Target, a head-tail connector protein from Dubosiella: MTPDEKYLDLLKSDLQRSGRNDQDEYLQELIEAAKEEIKGYGVKYTDSSDYTSVLVSYASFLFRSRAEMNYDRTMPRHLDRRIKQMIWKQVRDDE

Starting design, an 86-residue minibinder: SNEERLRKVEQIKREFAEYLRTKPADGEAVLMRLIYRLFKIIEEVTGISPDEAVQPWFDLSEEEAAEKFKKLLEEWEEVVKKLAAQ

This is the structural model for those sequences.
């Protein structure tokens, strides 16, 4: 299973849409958007459980914001905190 | 040695000034690196773990963290200068 196949499956599970395939292209678009947003914070891509969890959570946040027509919805505080924790870990590893 | 720590603080100070001037696109990561380096110096002096010390910083915006970092850097520049002068 490729990482992108894993991310799609996990995103579907988080959104309670397991077994549906009618939105795969849209969900993959959200996964790519989430990767770009996380990269914008300065987080490097890794094939880790921490990155996977944050990525799926961010993509789910994007889906819920757009589907609910709530364009002013701010990112959840716990997600923001987790992104900063990932930055710290990567900085520590690079030093 | 405290002279080496003072040199590290001076380098951090120069890099922080550059961070403020350039406002890099990856500013969160740049600032976090400066915080880590200062915390390593603080660990050498106090024994306080950087991983523990950083926890409340994760609740701050980049702007809030930069302002808190500026104050902490100023304080520790003075601490290290006094230690180096003994």
């Amino acid at each position: 299973m490729t990482p992108d196949e894993k991310y799609l499956d996990l995103l579907k599970s988080d959104l309670q849409r397991s077994g549906r395939n009618d939105q795969d292209e849209y969900l993959q678009e959200l996964i790519e958007a989430a990767k770009e947003e996380i990269k914008g914070y300065g987080v490097k891509y890794t094939d880790s459980s921490d990155y996977t969890s944050v990525l799926v959570s961010y993509a789910s946040f994007l889906f819920r914001s757009r589907a609910e027509m709530n364009y002013d919805r701010t990112m959840p505080r716990h997600l923001d905190r987790r992104i900063k924790q990932m930055i710290w870990k990567q900085v520590r590893d690079d030093e | 040695s405290n002279e080496e720590r003072l040199r590290k603080v001076e380098q951090i100070k120069r890099e922080f000034a550059e961070y403020l001037r350039t406002k890099p696109a990856d500013g969160e990561a740049v600032l976090m690196r400066l915080i880590y380096r200062l915390f390593k110096i603080i660990e050498e002096v106090t024994g306080i773990s950087p991983d523990e010390a950083v926890q409340p910083w994760f609740d701050l915006s980049e702007e809030e963290a930069a302002e808190k970092f500026k104050k902490l850097l100023e304080e520790w520049e003075e601490v290290v200068k006094k230690l180096a002068a003994q």

The site is a mostly helical surface of the target, where hydrophobic I87, W88 and V91 lie between R81 and K84 at one end and R92, D94 and E95 at the other, with Y41 and G42 alongside. Helices 2 and 3 of the binder cover it, placing M32, Y36, P50, V54 and F58 around target W88. Binder D59, D51 and R37 form salt bridges with target R81, R92 and E95, respectively.

All structures and binding effects described here are computed, not measured. Each trial makes replacements in the best binder so far, called the reference, and is compared with it.

## Trial 1: positions 51, 58 and 59

D51K/F58I/D59E, all in helix 3, is predicted to bind far worse and is discarded. In the reference, binder D51 hydrogen-bonds to target W88 and pairs with R92, F58 lies against target R81, K84, Q85 and W88, and D59 pairs with target R81. The variant cannot be placed reliably, so its contacts are unknown. Lysine facing an arginine and the loss of a broad aromatic ring are both plausible costs, but their effects cannot be separated.

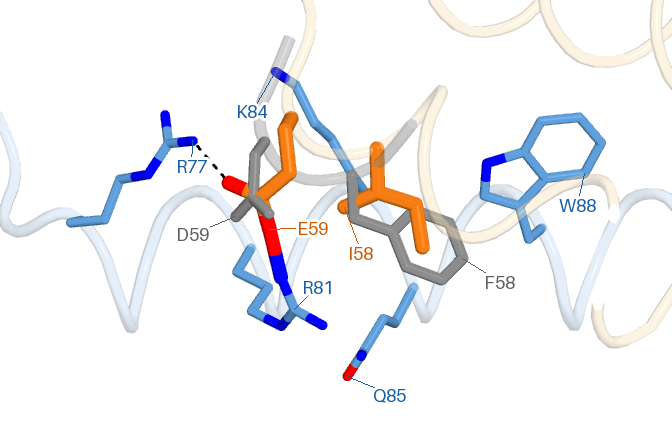
F58I and D59E near target R77, R81, K84, Q85 and W88, with old side chains in gray, new ones in orange and target residues in blue. Dashes in these pictures mark polar contacts in a single prediction; the text follows the consensus of the predictions, so the two can differ.

## Trial 2: positions 50 and 82

With P50A/K82V the modelled interface improves, and this design becomes the reference. Binder position 50, in helix 3, rests on target W88 as either proline or alanine, while position 82, in helix 4, has no lasting contact with the target. Alanine may suit the local helical backbone better, although the contacts do not reveal which replacement helps.

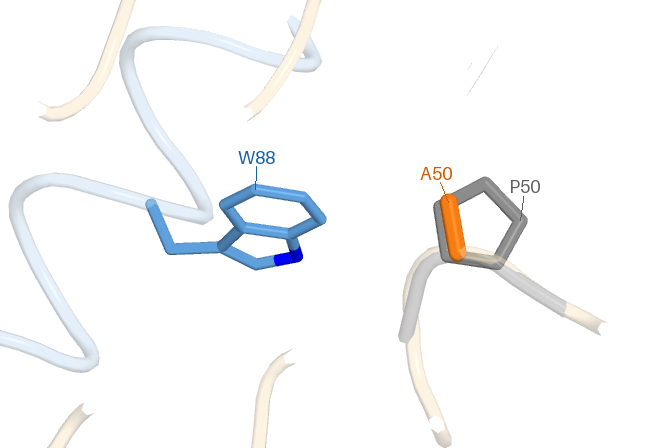
P50A beside target W88.

## Trial 3: positions 36 and 50

Y36F/A50V is predicted to diminish binding and is not kept. Phenylalanine in helix 2 retains the tyrosine's contacts with target W88, V91, R92 and E95, and valine still touches W88, but binder M32 loses its contact with that tryptophan. Either the missing hydroxyl or the bulkier, branched valine could disturb the fit around the ring.

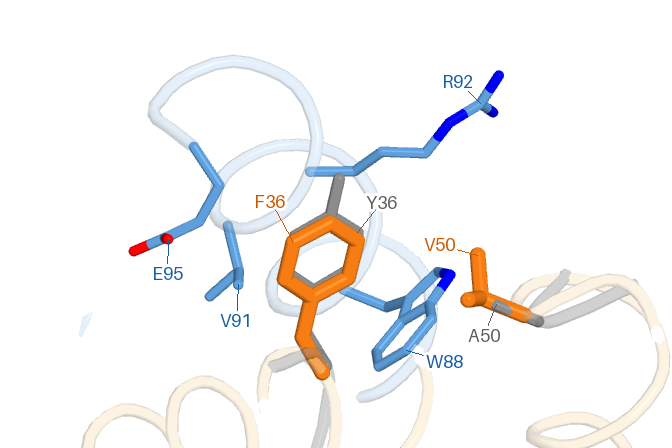
Y36F and A50V with target W88, V91, R92 and E95.

## Trial 4: position 9

V9I leaves predicted binding about the same, so the reference keeps valine. Neither side chain at this helix 1 position engages the target steadily, consistent with a small change in size having little effect.

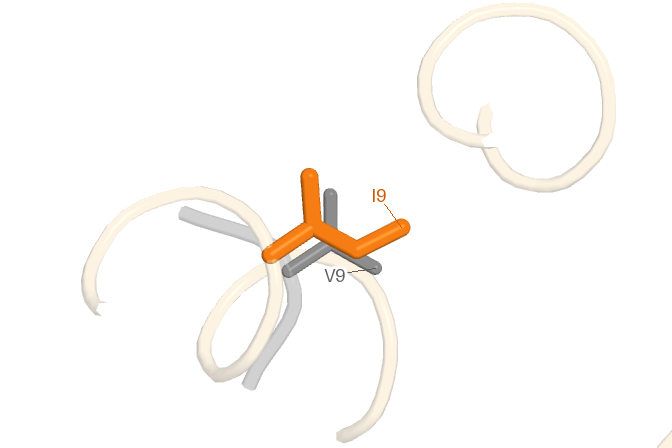
V9I, with no target residue near enough to be shown.

## Trial 5: positions 23, 39 and 75

K23Q/F39L/E75A is predicted to boost binding, and all three replacements are carried forward. Only position 39, in helix 2, is in steady contact, meeting target W88 both before and after. Position 23 is in a loop and position 75 in helix 4. Leucine may fit beside the tryptophan more easily than a rigid phenyl ring, but indirect effects of the other replacements remain possible.

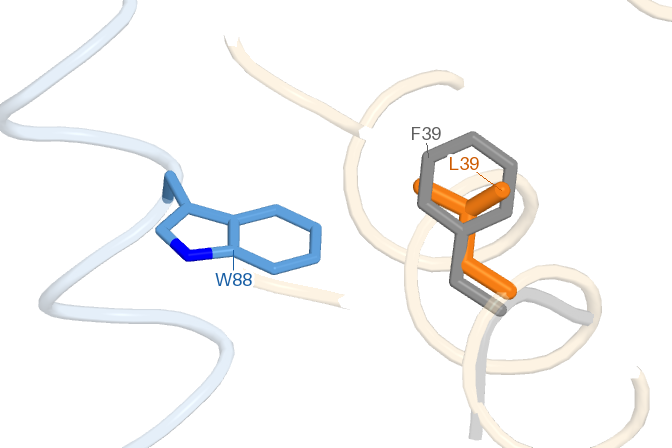
F39L next to target W88.

## Trial 6: positions 39, 50 and 75

L39F/A50P/A75E restores three starting residues, and the modelled interface deteriorates. Proline still meets target W88, whereas phenylalanine only grazes it. Binder E28 loses its packing against target Y41, A29 its backbone hydrogen bond to the same residue, and R33 its salt bridge to target E95. The result supports keeping L39, A50 and A75 as a group, and the reference stands.

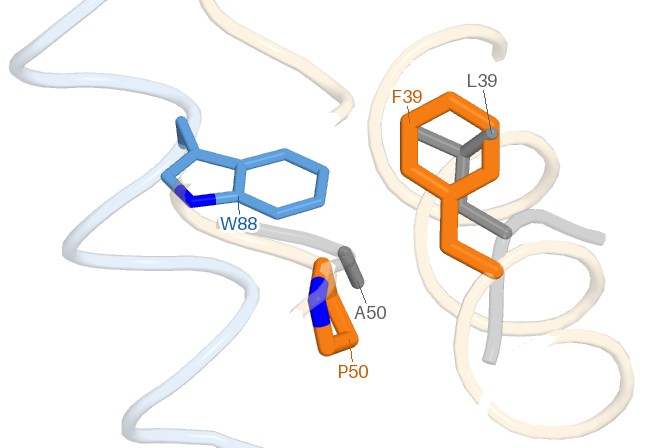
A50P and L39F around target W88.

## Trial 7: position 35

I35F, in helix 2, is predicted to bind worse and is dropped. The larger ring makes no more than the marginal contact that isoleucine has with target W88, while binder E28 and A29 lose their contacts with target Y41. The added bulk may displace the helix without providing useful packing.

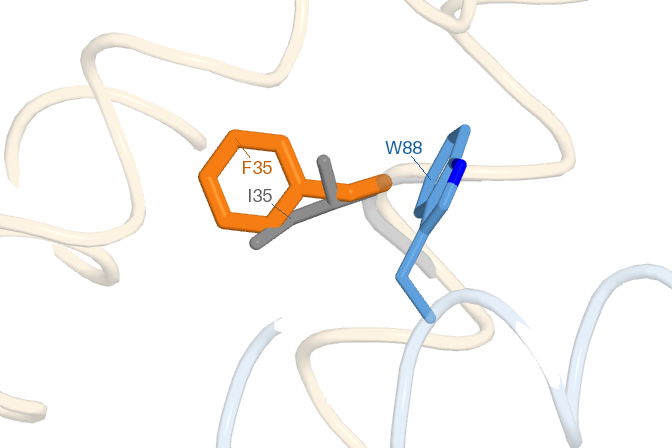
I35F near target W88.

## Trial 8: position 51

With D51W the modelled interface deteriorates sharply, so aspartate stays. The new tryptophan lies against target W88, K89 and R92 but gives up the hydrogen bond to W88 and the salt bridge to R92. Binder I35 and W57 now reach target W88 and E28 pairs with target K84, while contacts with target Y41 and G42 are lost. Extra hydrophobic packing apparently cannot make up for a small acid with well-matched polar partners.

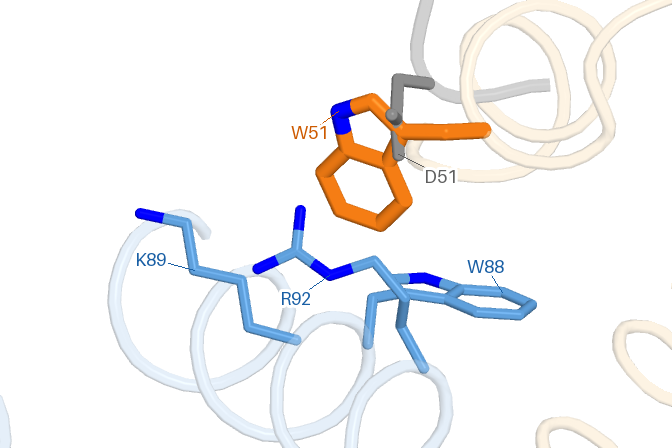
D51W with target W88, K89 and R92.

## Trial 9: positions 32 and 36

M32W/Y36F, in helix 2, is predicted to bind far worse and is set aside. Methionine spans target K84, I87, W88 and V91, whereas tryptophan reaches only K84. The binder shifts, with F36 leaving target R92 and E95 for K84 and I87, and A29 losing its backbone bond to target Y41. A rigid indole probably fits poorly where flexible methionine lies, though M32W is not tested alone.

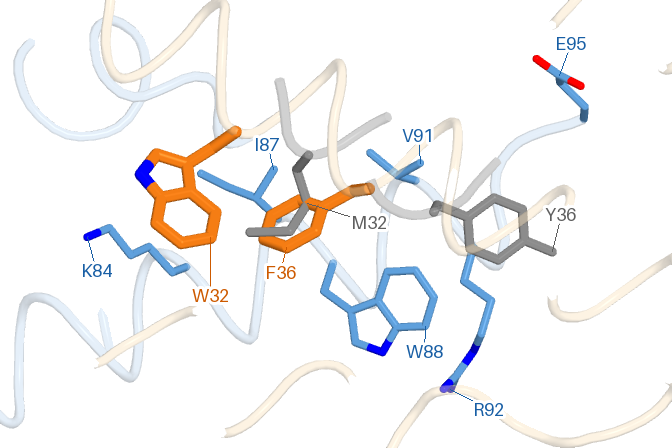
M32W and Y36F among target K84, I87, W88, V91, R92 and E95.

## Trial 10: position 33

R33L is predicted to diminish binding greatly, and arginine is retained. In the reference, this helix 2 residue touches target V91 and forms salt bridges with D94 and E95. Leucine contacts target V91 and E95 but cannot pair with an acid, and binder contacts with target Y41 also lapse, as does that of M32 with target K84. This acidic end of the site appears to need charge as well as packing at position 33.

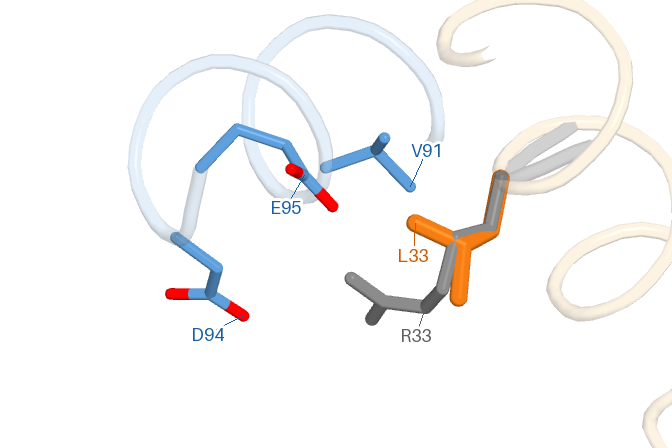
R33L facing target V91, D94 and E95.

## Trial 11: position 59

D59E makes no appreciable difference to predicted binding and is not adopted. The longer acid preserves the salt bridge to target R81, which may explain the tolerance. Binder R33 loses its pairing with target E95, and Q55 its backbone hydrogen bond to target R81, without evident cost.

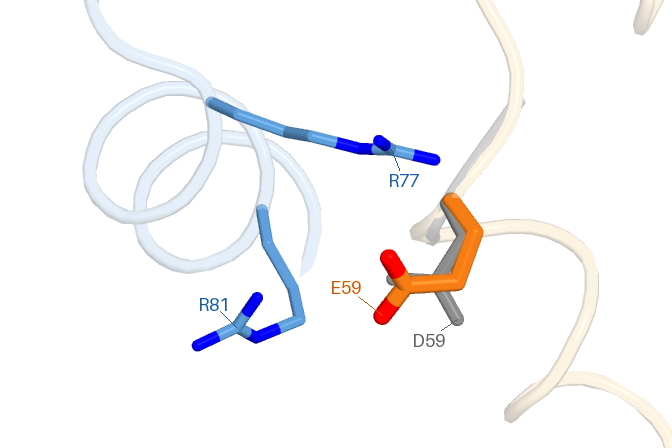
D59E near target R77 and R81.

## Trial 12: position 58

F58W is predicted to bind worse, leaving the reference unchanged. Tryptophan covers the same target residues, R81, K84, Q85 and W88, and adds a backbone hydrogen bond to K84. However, binder A29 and Q55 lose their backbone bonds to target Y41 and R81, and R37 no longer lies against target E95. Accommodating the larger ring may strain the fit elsewhere.

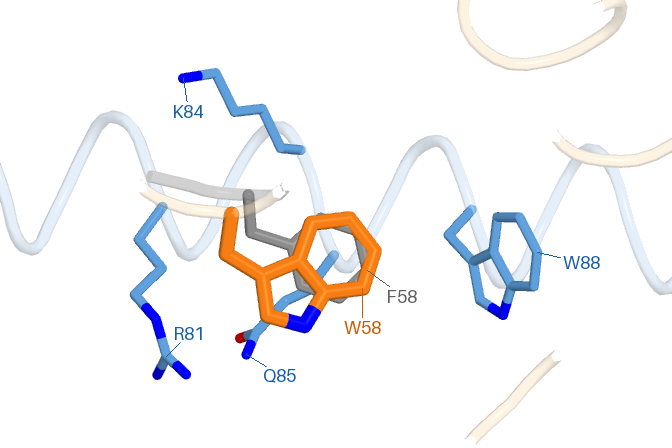
F58W against target R81, K84, Q85 and W88.

## Trial 13: position 36

The modelled interface deteriorates greatly with Y36N, which is discarded. Asparagine still touches target W88 and V91 but falls short of R92 and E95. Binder E28 and A29 also lose their contacts with target Y41, and M32 its contact with target K84. A short polar side chain seems unable to replace the broad surface of tyrosine.

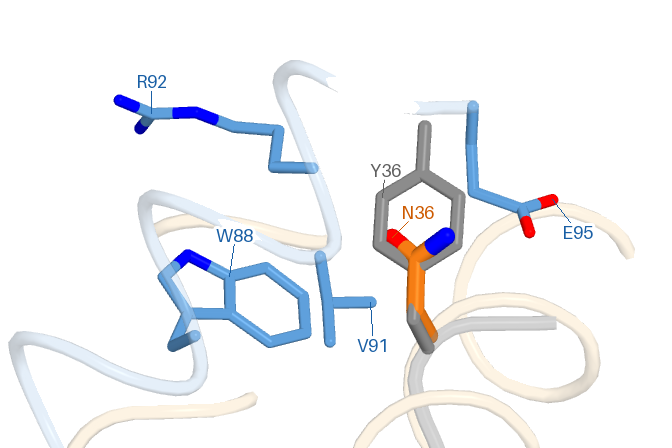
Y36N with target W88, V91, R92 and E95.

## Trial 14: positions 28, 36 and 59

E28G/Y36H/D59S is predicted to bind far worse and is not carried forward. Histidine keeps the tyrosine's packing partners, but glycine removes the contact with target Y41, and serine offers target R81 a hydrogen bond in place of a salt bridge. Binder R33 and R37 also lose interactions with target E95. Weaker charge pairing, a smaller ring and a flexible glycine in helix 2 could all contribute.

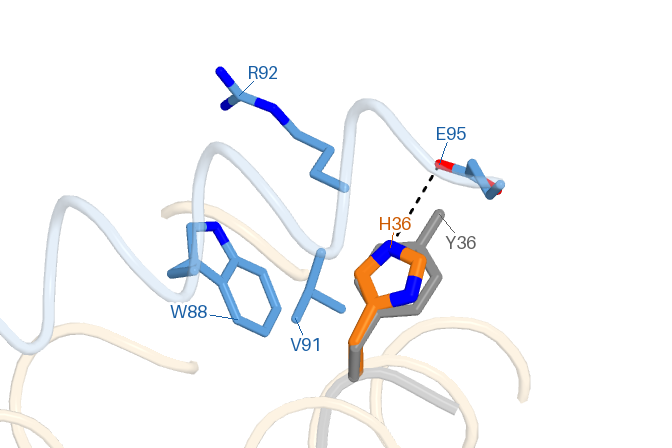
Y36H beside target W88, V91, R92 and E95.

## Trial 15: position 26

D26G is predicted to bind better and becomes the reference. This loop position only brushes target G40, Y41 and G42 with either residue, so direct contacts do not explain the gain. Glycine may allow a more favorable turn into helix 2, or removing the charge may ease the loop's approach.

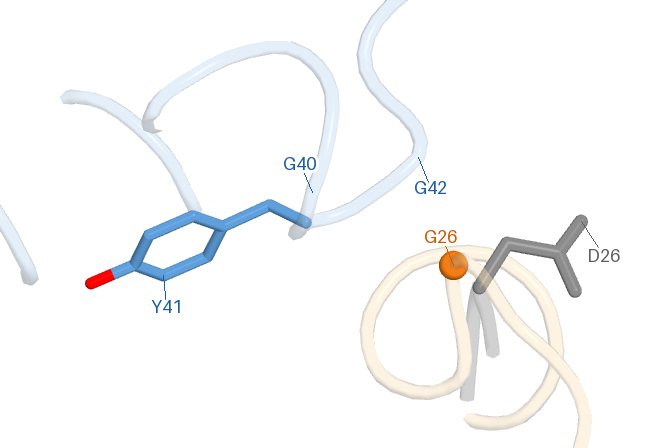
D26G near target G40, Y41 and G42.

## Trial 16: position 37

With R37K predicted binding is essentially unchanged, and the reference keeps arginine. The salt bridge from this helix 2 position to target E95 gives way to a glancing contact. Lysine preserves the positive charge, so either charge alone suffices or the bridge contributes little.

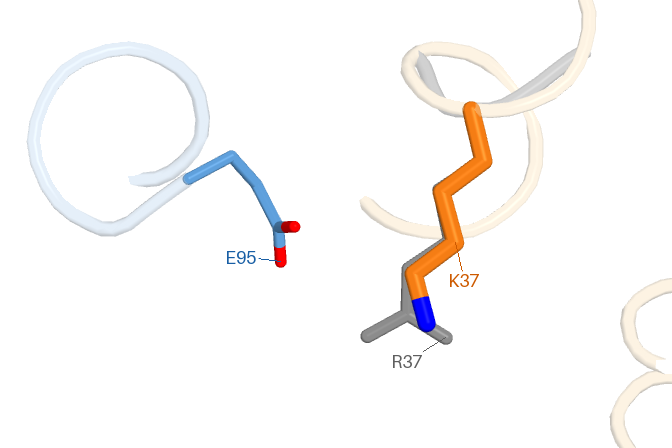
R37K opposite target E95.

## Trial 17: position 37

R37I is predicted to bind about as well as the reference and is not adopted. Isoleucine has neither the charge nor any persistent target contact, which suggests that the bridge is dispensable, perhaps because binder R33 also pairs with target E95.

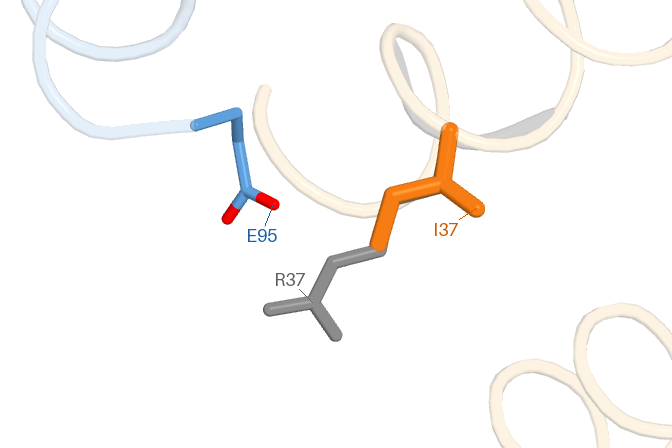
R37I opposite target E95.

## Trial 18: positions 28, 36 and 37

E28K/Y36Q/R37K is predicted to diminish binding severely and is rejected. Binder E28 sits near the like charge of target D80, but lysine, while keeping target Y41 and reaching I87, meets another like charge in target K84. Glutamine hydrogen-bonds to target E95 yet loses R92, and K37 makes no lasting contact. Since R37K alone is neutral, the cost probably arises at position 28, position 36 or both.

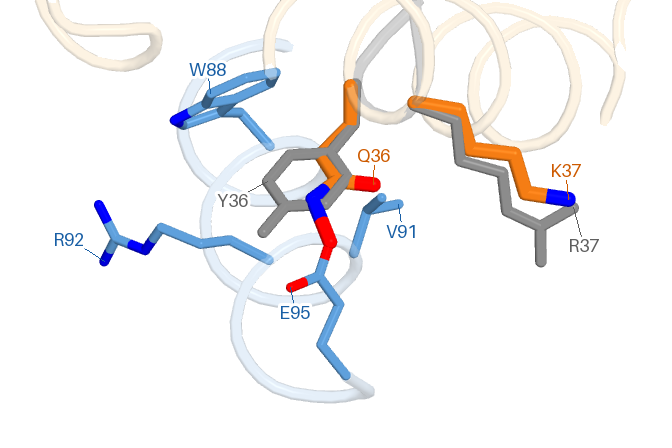
Y36Q and R37K with target W88, V91, R92 and E95.

## Trial 19: positions 28, 36 and 51

With E28L/Y36K/D51L the modelled interface deteriorates steeply, and the reference stands. Binder L28 contacts target K84 instead of Y41. K36 hydrogen-bonds to the backbone of target V91, R92 and D94 but no longer packs against E95. L51 touches target W88 and makes a backbone hydrogen bond with it, without the salt bridge to R92. The new bonds apparently do not offset the losses, although no single replacement can be blamed.

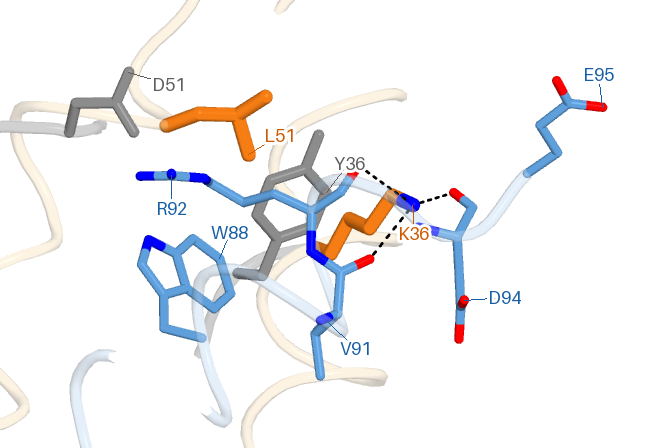
Y36K and D51L among target W88, V91, R92, D94 and E95.

## The resulting design

The best design is that of trial 15. It carries K23Q/D26G/F39L/P50A/E75A/K82V and is predicted to bind far better than the starting design, with a confidently modelled interface.

Final sequence: SNEERLRKVEQIKREFAEYLRTQPAGGEAVLMRLIYRLLKIIEEVTGISADEAVQPWFDLSEEEAAEKFKKLLEAWEEVVKVLAAQ

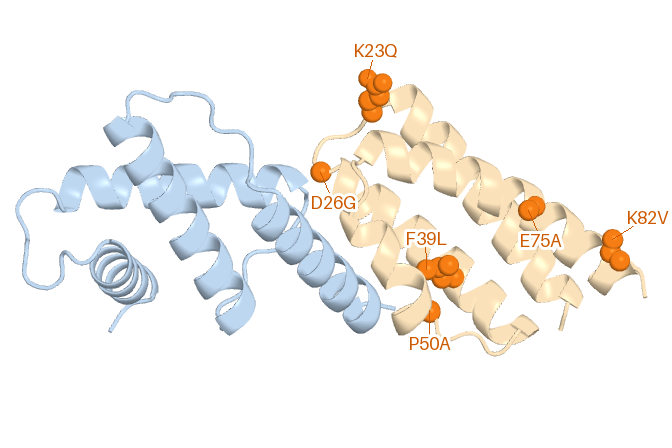
The whole final complex, with the target in pale blue, the binder in pale orange and side chains that differ from the start as orange spheres.

## What the target favors

The predictions favor a close hydrophobic fit around target W88, supplied by binder M32, Y36, L39, A50, V54 and F58. Tyrosine is preferred at 36, where every variant tried fares worse, although only Y36N is tested alone. Leucine at 39 and alanine at 50 are favored in combination with replacements away from the interface, while glycine at loop position 26 helps by itself.

Around this core, the predictions favor aspartate at 51 for target W88 and R92, and arginine at 33 for target D94 and E95. Either acid serves at 59 opposite target R81, and position 37 tolerates lysine or isoleucine. The backbone bond between binder A29 and target Y41 disappears in many poorer variants and appears worth preserving. The changes to avoid are larger aromatics at 35, 51, 58 and probably 32, a small polar residue at 36, and loss of the charges at 33 and 51.